Scientist: The target is an AMP-dependent synthetase/ligase domain-containing protein from Nocardioides, possibly just one domain of it: MEIDWIHRPDTLNVCFNALDRHVIHGRADAVALRPDGERPTTFARLLEEVAAFGGVLRAFGVGVGDRVRSGLTGRDGLVVLLACLRVGATFVRDDSAAVAMPGGGVVRRGGQGDELDWDVVLRAGRTDPAPCAEVRADAPAIEADGRTVSTGELLESSTGWPYDALARLLAGEPVTMAP

The starting antibody Fv, numbered sequentially along each chain, is: VH: QVQLPESGPRLVKPSETLSLTCSVSGESINKNNYNWTWIRQHPGKGLEWIGNIFTFGGAFYSPSLKTRLTISIDTSKNQFYLRLNSATAADTAVYYCARAYDIYDEYGKVFEVMDVWGQGTTVTVSS VL: DIVMTQSPLSLPVTPGEPASISCRSSQSLVDSDGNNLLDWYLQKPGQSPQLLIYLGSKRFSGVPDRFSGSGSGTYFTLKISRVEAEDVGVYYCMQTVEGPPTFGQGTKVEIK

A model of the two together, with the target as the first chain:
Amino acid sequence: MEIDWIHRPDTLNVCFNALDRHVIHGRADAVALRPDGERPTTFARLLEEVAAFGGVLRAFGVGVGDRVRSGLTGRDGLVVLLACLRVGATFVRDDSAAVAMPGGGVVRRGGQGDELDWDVVLRAGRTDPAPCAEVRADAPAIEADGRTVSTGELLESSTGWPYDALARLLAGEPVTMAP
Amino acid sequence: QVQLPESGPRLVKPSETLSLTCSVSGESINKNNYNWTWIRQHPGKGLEWIGNIFTFGGAFYSPSLKTRLTISIDTSKNQFYLRLNSATAADTAVYYCARAYDIYDEYGKVFEVMDVWGQGTTVTVSS
Amino acid sequence: DIVMTQSPLSLPVTPGEPASISCRSSQSLVDSDGNNLLDWYLQKPGQSPQLLIYLGSKRFSGVPDRFSGSGSGTYFTLKISRVEAEDVGVYYCMQTVEGPPTFGQGTKVEIK
């Protein structure tokens, strides 16, 4: 699998290599996500959403070394994961259908009260989409089931969500999403 | 009824910091997770969105102002704030705060509109 | 940024007659679910803006039914079926489909 380093050989941005790289290389209109019965999502569209959610993370002070907790899967889960990888945060899997940020911000579809609605924050994030952070290959990327997977280890083959989806995107190939 | 009076110095010298307060009355700023918004209107001109802040601290800024702009919130004082560094004559305007209110469509999708505005405060940046 | 262009910029009206204001955007204001993210505000003389129409066509609570919004995509219209003296002021359209939110330059409605 071919990988571009952003600044130096010991730094890496997995979101850049999964999304931005393909757009830069003329694949903006290629399919990235193929949901059952819905319109496919291009690399350009997915990148726009991931960068917007990265803007949400940055607006809440989330960056390199911070931990973001979520149990989201599917399309939304992939957007949150890629946004974490984009800003250098660790995606900490749990059972929640929300995104919990350090300092108390919680995002949920249909969020009310002390929670934020997904569509509201995503629109706000488009104001200042996140750039790709410089992330060390040994930085934690995903915490799940008592294990921590580093940013560099995401380049290695693995099975199960989200690793198989990431592998497809890194290769510039579409992910088929469950409905 | 909810009110959003703006307050702060009305005259700011060039290169200094423009600082404003929006005081929320008639409800707790913590009651709902609204966007608390700053809008300005230059003399004889239309409206310009400056930025907003969610109740729990996520702030978003106009790209043209973001290098000079800080929006913050203090839920214990029921207030949110505008701080614009390195003021110039181009920052002379009427400044409004507004509440972005959640509206739902028939599918439960959420949208925001600015349903409550403050009365506005004029800030002049001049020597 | 999405550019919002209103027409006309000045609209003298006779009370009791209809009025129409258009708003054109440099890009589509339709989101992925088909919603038009276009709002209309009125700023009466000496007052702060007040919301009239949201989502292109929906009247906000308390807004008289003489106000209606229509349009889709890049072209939207606000209509007043029978102008009253209290309707004078500057009307603004605003988009929220893409950040930053942007306003039209305004249409000043005044009595002839």

Colleague: All the structures and binding outcomes we discuss come from computation, and none is a measurement.

Scientist: What happens with VH Asn35→Tyr/Ala59→Leu?

Colleague: Predicted affinity is much lower than for the starting design, which stays the running best. VH Asn35 has no stable target contact, and VH Ala59 only grazes the target's Ala59. Both replacements are bulkier and might disturb the loops, but the variant has no reliable binding pose to check that against.

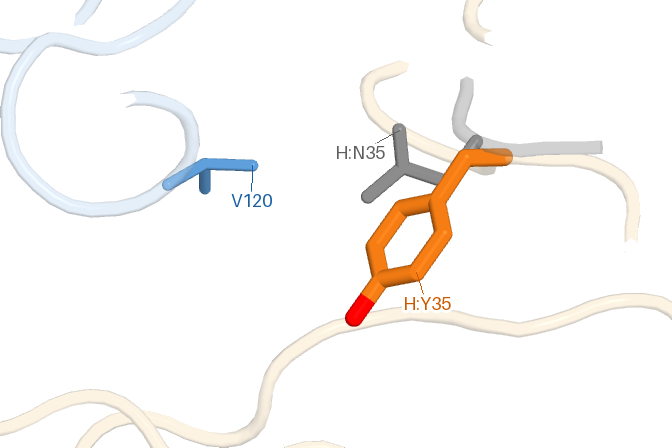
VH Asn35→Tyr is shown with target Val120, the old side chain in gray, the new one in orange and the target in blue. Dashes in these pictures mark polar contacts in a single prediction; the text goes by what most predictions agree on, which may be fewer bonds.

Scientist: And VH Gly58→Leu/Phe60→Met with VL Ser32→Glu?

Colleague: That variant is predicted to bind far more weakly, and its placement is uncertain. In the running best, VH Phe60 rests against target Val56, Ala59, Ala124 and Gly125, small residues that let a flat ring lie close. Flexible methionine may fill that surface less well. However, VH Gly58, which brushes target Ala59 and Phe60, and VL Ser32, which brushes target Arg45, change too, so the cause stays open.

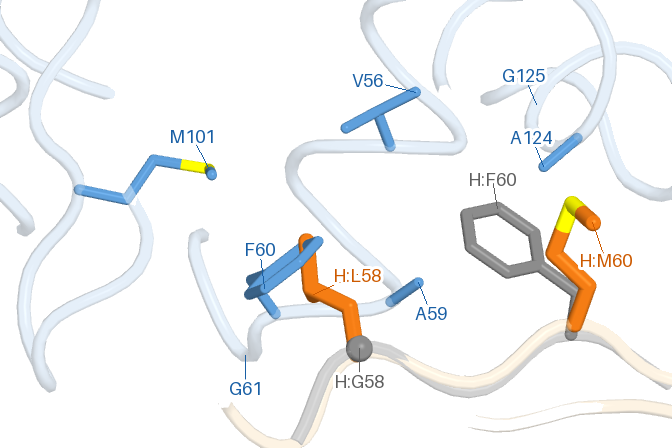
VH Phe60→Met/Gly58→Leu is overlaid on the earlier pose, with target Val56, Ala59, Phe60, Ala124 and Gly125.

Scientist: What about VH Tyr61→Lys/Glu112→Lys?

Colleague: It is expected to be a much weaker binder. VH Tyr61 only skims target Thr127, while VH Glu112 lies against target Val120. The mutations add considerable positive charge, which may be unwelcome where VH Lys109 already sits near the target's Arg123. That is only an inference, since no convincing complex emerges.

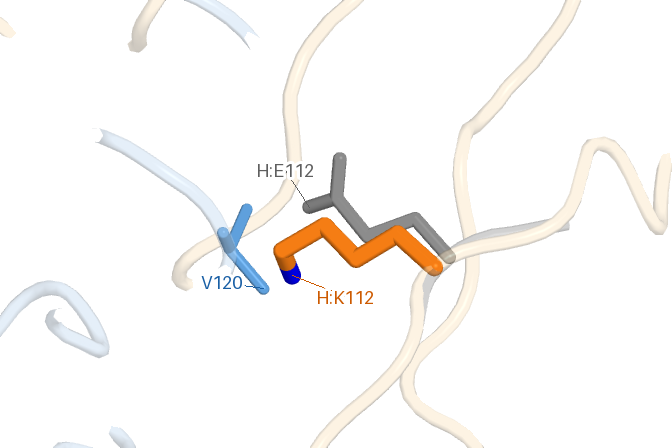
VH Glu112→Lys is shown beside target Val120.

Scientist: How does VH Asn33→Asp/Gly58→Lys with VL Gly99→Gln fare?

Colleague: Its predicted affinity is far lower, with no dependable pose. VH Asn33 touches target Leu116, so aspartate would bring a negative charge toward the target's acidic Asp114 and Glu115. Both glycines also gain long side chains close to the target, VL Gly99 being at the edge of target Arg126 and Thr127. Repulsion or crowding could be responsible.

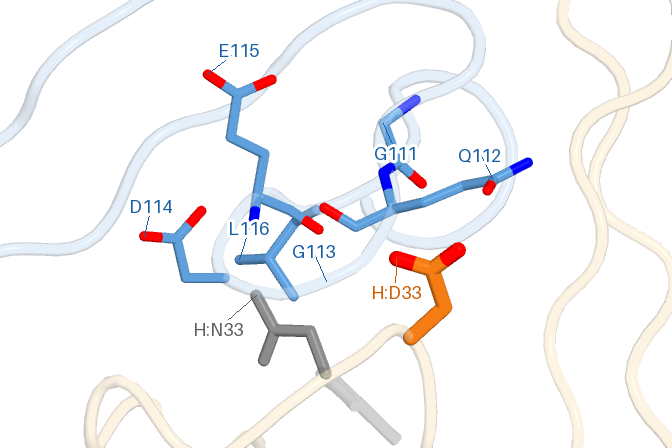
VH Asn33→Asp is overlaid on the earlier pose, beside the target loop from Gly111 to Leu116.

Scientist: What does VH Asn33→Ala/Val110→Ile do?

Colleague: The pair is predicted to bind much more weakly. Alanine shortens the side chain touching target Leu116. VH Val110 sits against target Asp117 and Val120, with a backbone hydrogen bond to Arg123, and isoleucine adds just one carbon there. The variant cannot be placed with confidence, and the old contacts don't explain so large a drop.

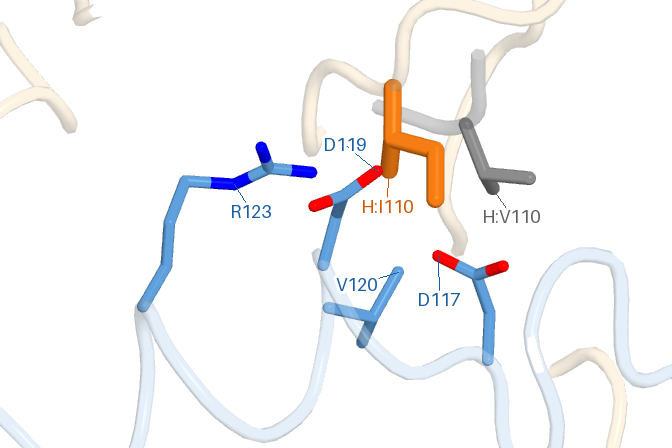
VH Val110→Ile is overlaid on the earlier pose, with target Asp117, Asp119, Val120 and Arg123.

Scientist: And VH Gly58→Arg/Tyr104→Arg?

Colleague: Again a far weaker binder is expected, without a settled pose. VH Tyr104 makes a hydrogen bond to target Gln112 that arginine may not reproduce. The other arginine puts a long, charged group beside the target's nonpolar Ala59 and Phe60. Either could be costly.

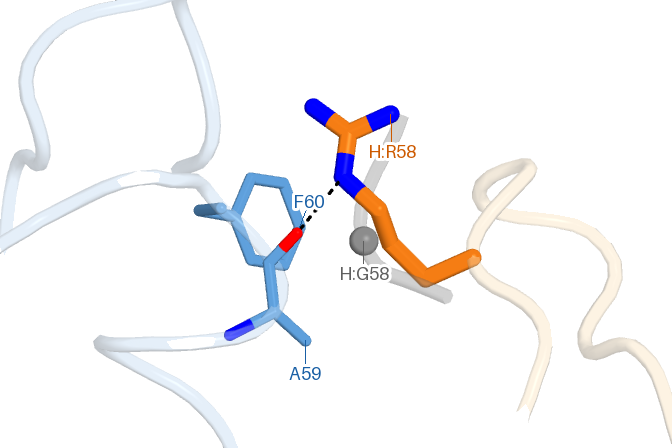
VH Gly58→Arg is shown with target Ala59 and Phe60.

Scientist: What comes of VH Tyr61→Gln with VL Gly99→Glu?

Colleague: Predicted affinity is much lower. Both original residues make only glancing contacts, around target Arg126 and Thr127. Glutamate might look like a partner for that arginine, but no trustworthy pose supports the idea. The glycine may be needed for room or loop shape, or the tyrosine may support its own loop.

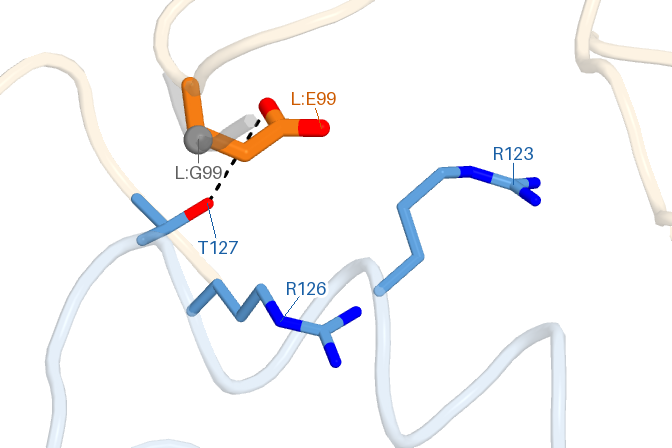
VL Gly99→Glu is shown with target Arg123, Arg126 and Thr127.

Scientist: How about VH Asn33→Ser/Val110→Trp?

Colleague: This one is predicted to bind far more weakly, so the starting design remains the running best. Tryptophan may be too large for valine's place against target Asp117 and Val120, and serine may give up the contact with target Leu116. With the pose unresolved, neither can be singled out.

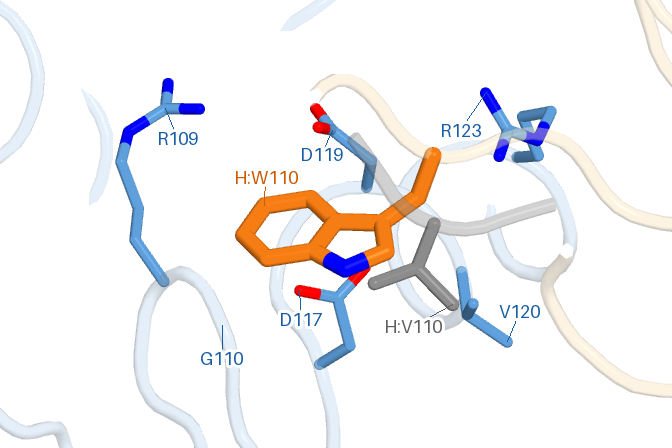
VH Val110→Trp is shown with target Arg109, Gly110, Asp117, Asp119, Val120 and Arg123.

Scientist: What happens with VH Tyr34→Lys/Thr55→Ile?

Colleague: Predicted affinity is much higher, and this becomes the running best. VH Thr55 has no lasting target contact, whereas isoleucine reaches target Asp114. Its neighbor VH Phe56, already touching that aspartate, now also meets target Phe60, Gly104 and Gly105, which suggests that the loop seats more fully. At VH position 34, neither tyrosine nor lysine holds a stable contact at this stage, though a positive charge could suit the acidic target loop nearby. The credit belongs to the pair.

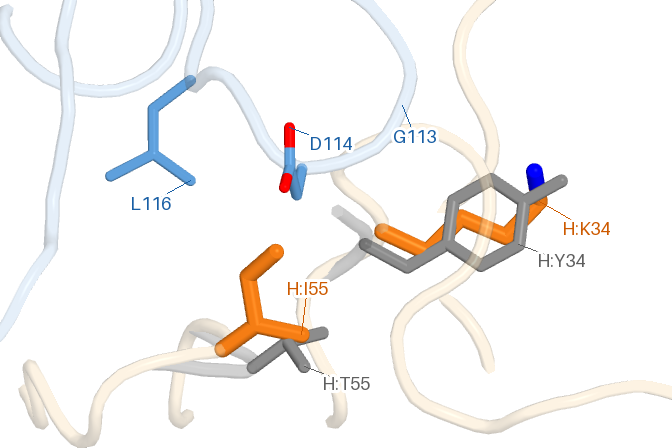
VH Tyr34→Lys/Thr55→Ile is shown with target Gly113, Asp114 and Leu116.

Scientist: On that background, what about VH Phe56→Ile/Gly57→Gln/Gly58→Leu?

Colleague: It is expected to be a much weaker binder than the running best, and it docks differently. VH Ile56 meets target Leu116 and Val120 in place of the phenylalanine's partners. VH Gln57 loses the glycine's light touch on target Ala59 and Phe60, while VH Leu58 settles against those two and target Val56. The new nonpolar contacts apparently don't make up for losing the ring and two flexible glycines.

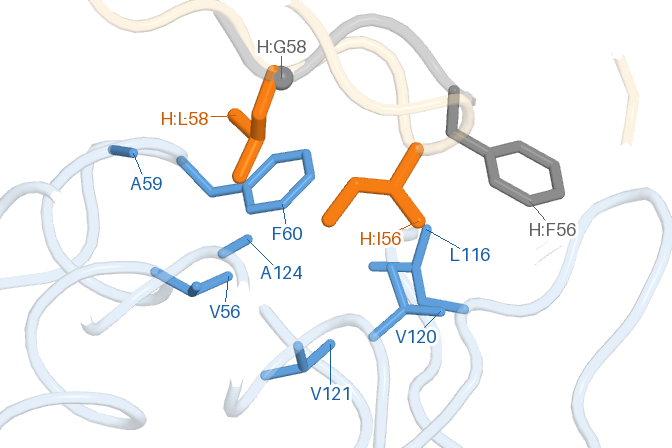
VH Phe56→Ile/Gly58→Leu is shown with the old binder overlaid on the new pose, alongside target Val56, Ala59, Phe60, Leu116 and Val120.

Scientist: And VH Val110→Ile with VL Glu98→Gln?

Colleague: The variant is predicted to bind more tightly and takes over as the running best. VH Ile110 keeps valine's contacts with target Asp117 and Val120 and the backbone hydrogen bond to Arg123, and it extends to target Gly110. VH Phe111 also comes to rest against target Arg123. VL position 98 loses a charge but has no consistent contact before or after. Slightly fuller packing is a plausible reason, although the isoleucine isn't tested alone.

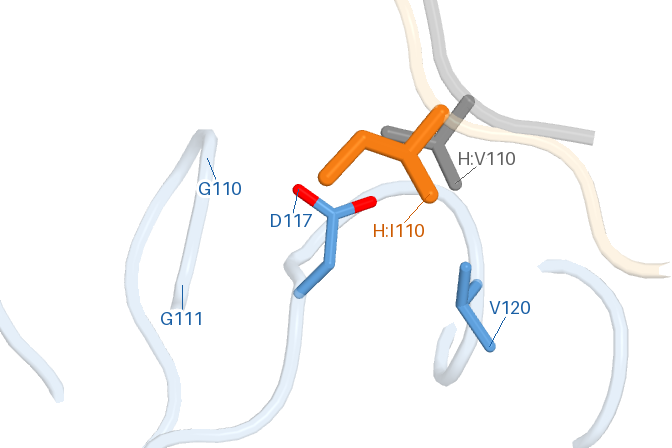
VH Val110→Ile is shown with target Gly110, Gly111, Asp117 and Val120.

Scientist: What does VH Asn33→Ala/Asp102→Glu with VL Val97→Ile give?

Colleague: Predicted affinity is higher, so all three are carried into the running best. Neither VH position has a stable contact before or after, as VH Asn33 has by now lost its hold on target Leu116. VL Ile97 brushes target Arg123 as well as the Arg126 that valine grazes. Elsewhere, VH Phe60 gains target Thr127 and VL Leu37 gains target Arg123, so the benefit may be indirect. This design contains both VH Ala33 and Ile110, the pair that fares so poorly on the starting design, so their effect evidently depends on the surrounding sequence.

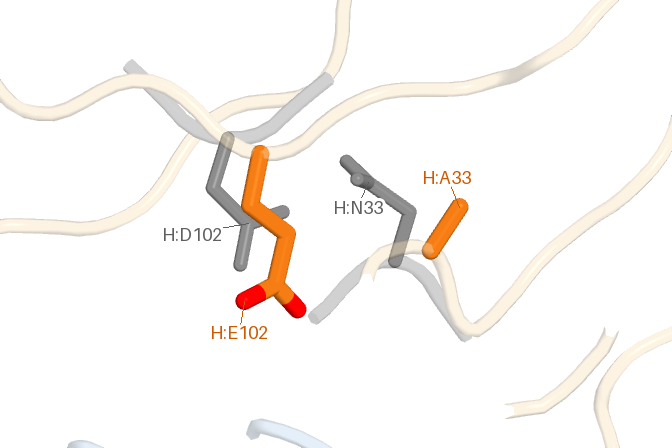
VH Asn33→Ala/Asp102→Glu is shown, with no target residue near enough to draw.

Scientist: How does VH Phe56→Tyr/Ile110→Pro with VL Gly99→Asp compare?

Colleague: A far weaker binder is expected, and no reliable pose is found. All three positions touch the target in the running best. Tyrosine adds a hydroxyl to the ring lying against target Phe60, Gly104, Gly105 and Asp114. Proline restricts the backbone and lacks an amide hydrogen, which could upset the hydrogen bond from VH position 110 to target Arg123. VL Gly99 now has its own hydrogen bond to that arginine's backbone, which a side chain might disturb.

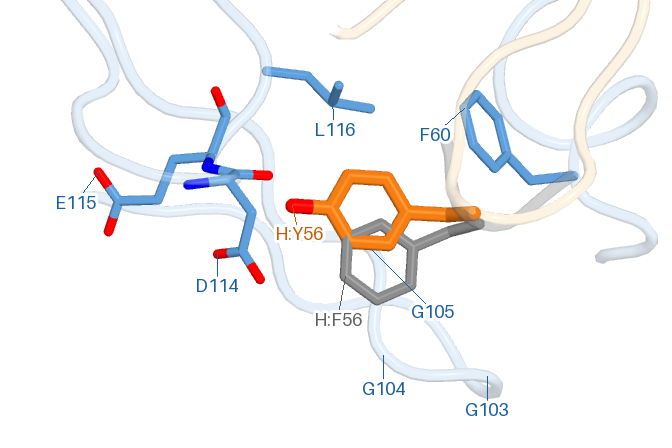
VH Phe56→Tyr is overlaid on the earlier pose, with target Phe60, Gly104, Gly105 and Asp114.

Scientist: And VH Gly58→Val/Ile110→Leu?

Colleague: It is predicted to bind more weakly, so the running best stands. VH Val58 sits more firmly against target Ala59 and Phe60, and VH Ile55 gains target Leu116. But VH Leu110, while keeping target Asp117 and the bond to Arg123, loses target Gly110 and Val120. Three other contacts go too: VH Lys34 with target Glu115, VH Phe54 with target Phe60, and VH Phe56 with target Gly104. Leucine's different branching may fit less well, or valine may displace its neighbors.

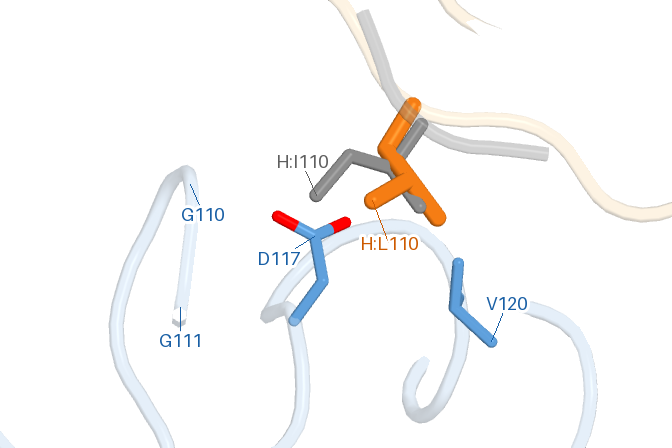
VH Ile110→Leu is shown with target Gly110, Gly111, Asp117 and Val120.

Scientist: Which design is best overall?

Colleague: The one with VH Asn33→Ala/Tyr34→Lys/Thr55→Ile/Asp102→Glu/Val110→Ile and VL Val97→Ile/Glu98→Gln. Its predicted affinity is far higher than the starting design's, and its interface is modelled with confidence.

Its sequence is: VH: QVQLPESGPRLVKPSETLSLTCSVSGESINKNAKNWTWIRQHPGKGLEWIGNIFIFGGAFYSPSLKTRLTISIDTSKNQFYLRLNSATAADTAVYYCARAYEIYDEYGKIFEVMDVWGQGTTVTVSS VL: DIVMTQSPLSLPVTPGEPASISCRSSQSLVDSDGNNLLDWYLQKPGQSPQLLIYLGSKRFSGVPDRFSGSGSGTYFTLKISRVEAEDVGVYYCMQTIQGPPTFGQGTKVEIK

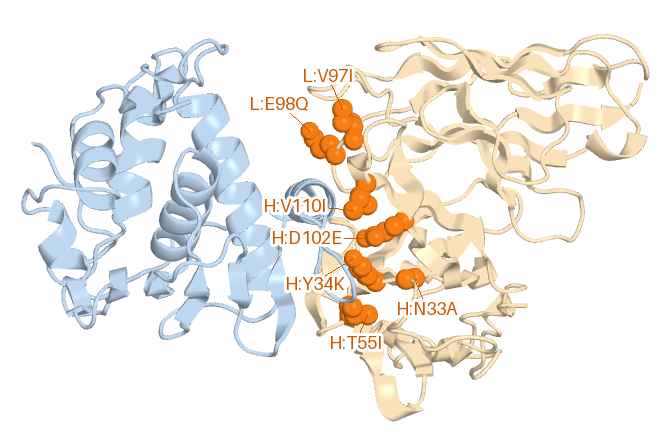
The whole final complex is shown with the target in pale blue, the binder in pale orange and the side chains that differ from the start as orange spheres.

Scientist: So what does this target want from a binder?

Colleague: The predictions favor aromatic rings over its nonpolar helical surface. VH Phe54 covers target Phe60, Leu116, Val120, Val121 and Ala124, flanked by VH Phe56 and Phe60. They also favor branched nonpolar side chains at VH Ile55, against target Asp114, and VH Ile110, against target Gly110, Asp117 and Val120.

Polar contacts surround that core. In the final design, VH Lys34 hydrogen-bonds to the backbone of target Gly111, Gly113 and Glu115, and VH Lys66 forms a salt bridge with target Asp128. The backbones of VH Ile110 and VL Gly99 both bond to target Arg123. VH Trp49 and VL Pro100 meet target Thr127, and VL Gln98 now touches target Arg126.

The predictions argue against replacing the glycines at VH 58 and VL 99 or the phenylalanines at VH 56 and 60, and against tryptophan, proline or leucine at VH 110. Each of those changes comes with other mutations, so these are cautions about likely causes. The pattern they favor is to preserve the rings and glycines and add modest packing beside them.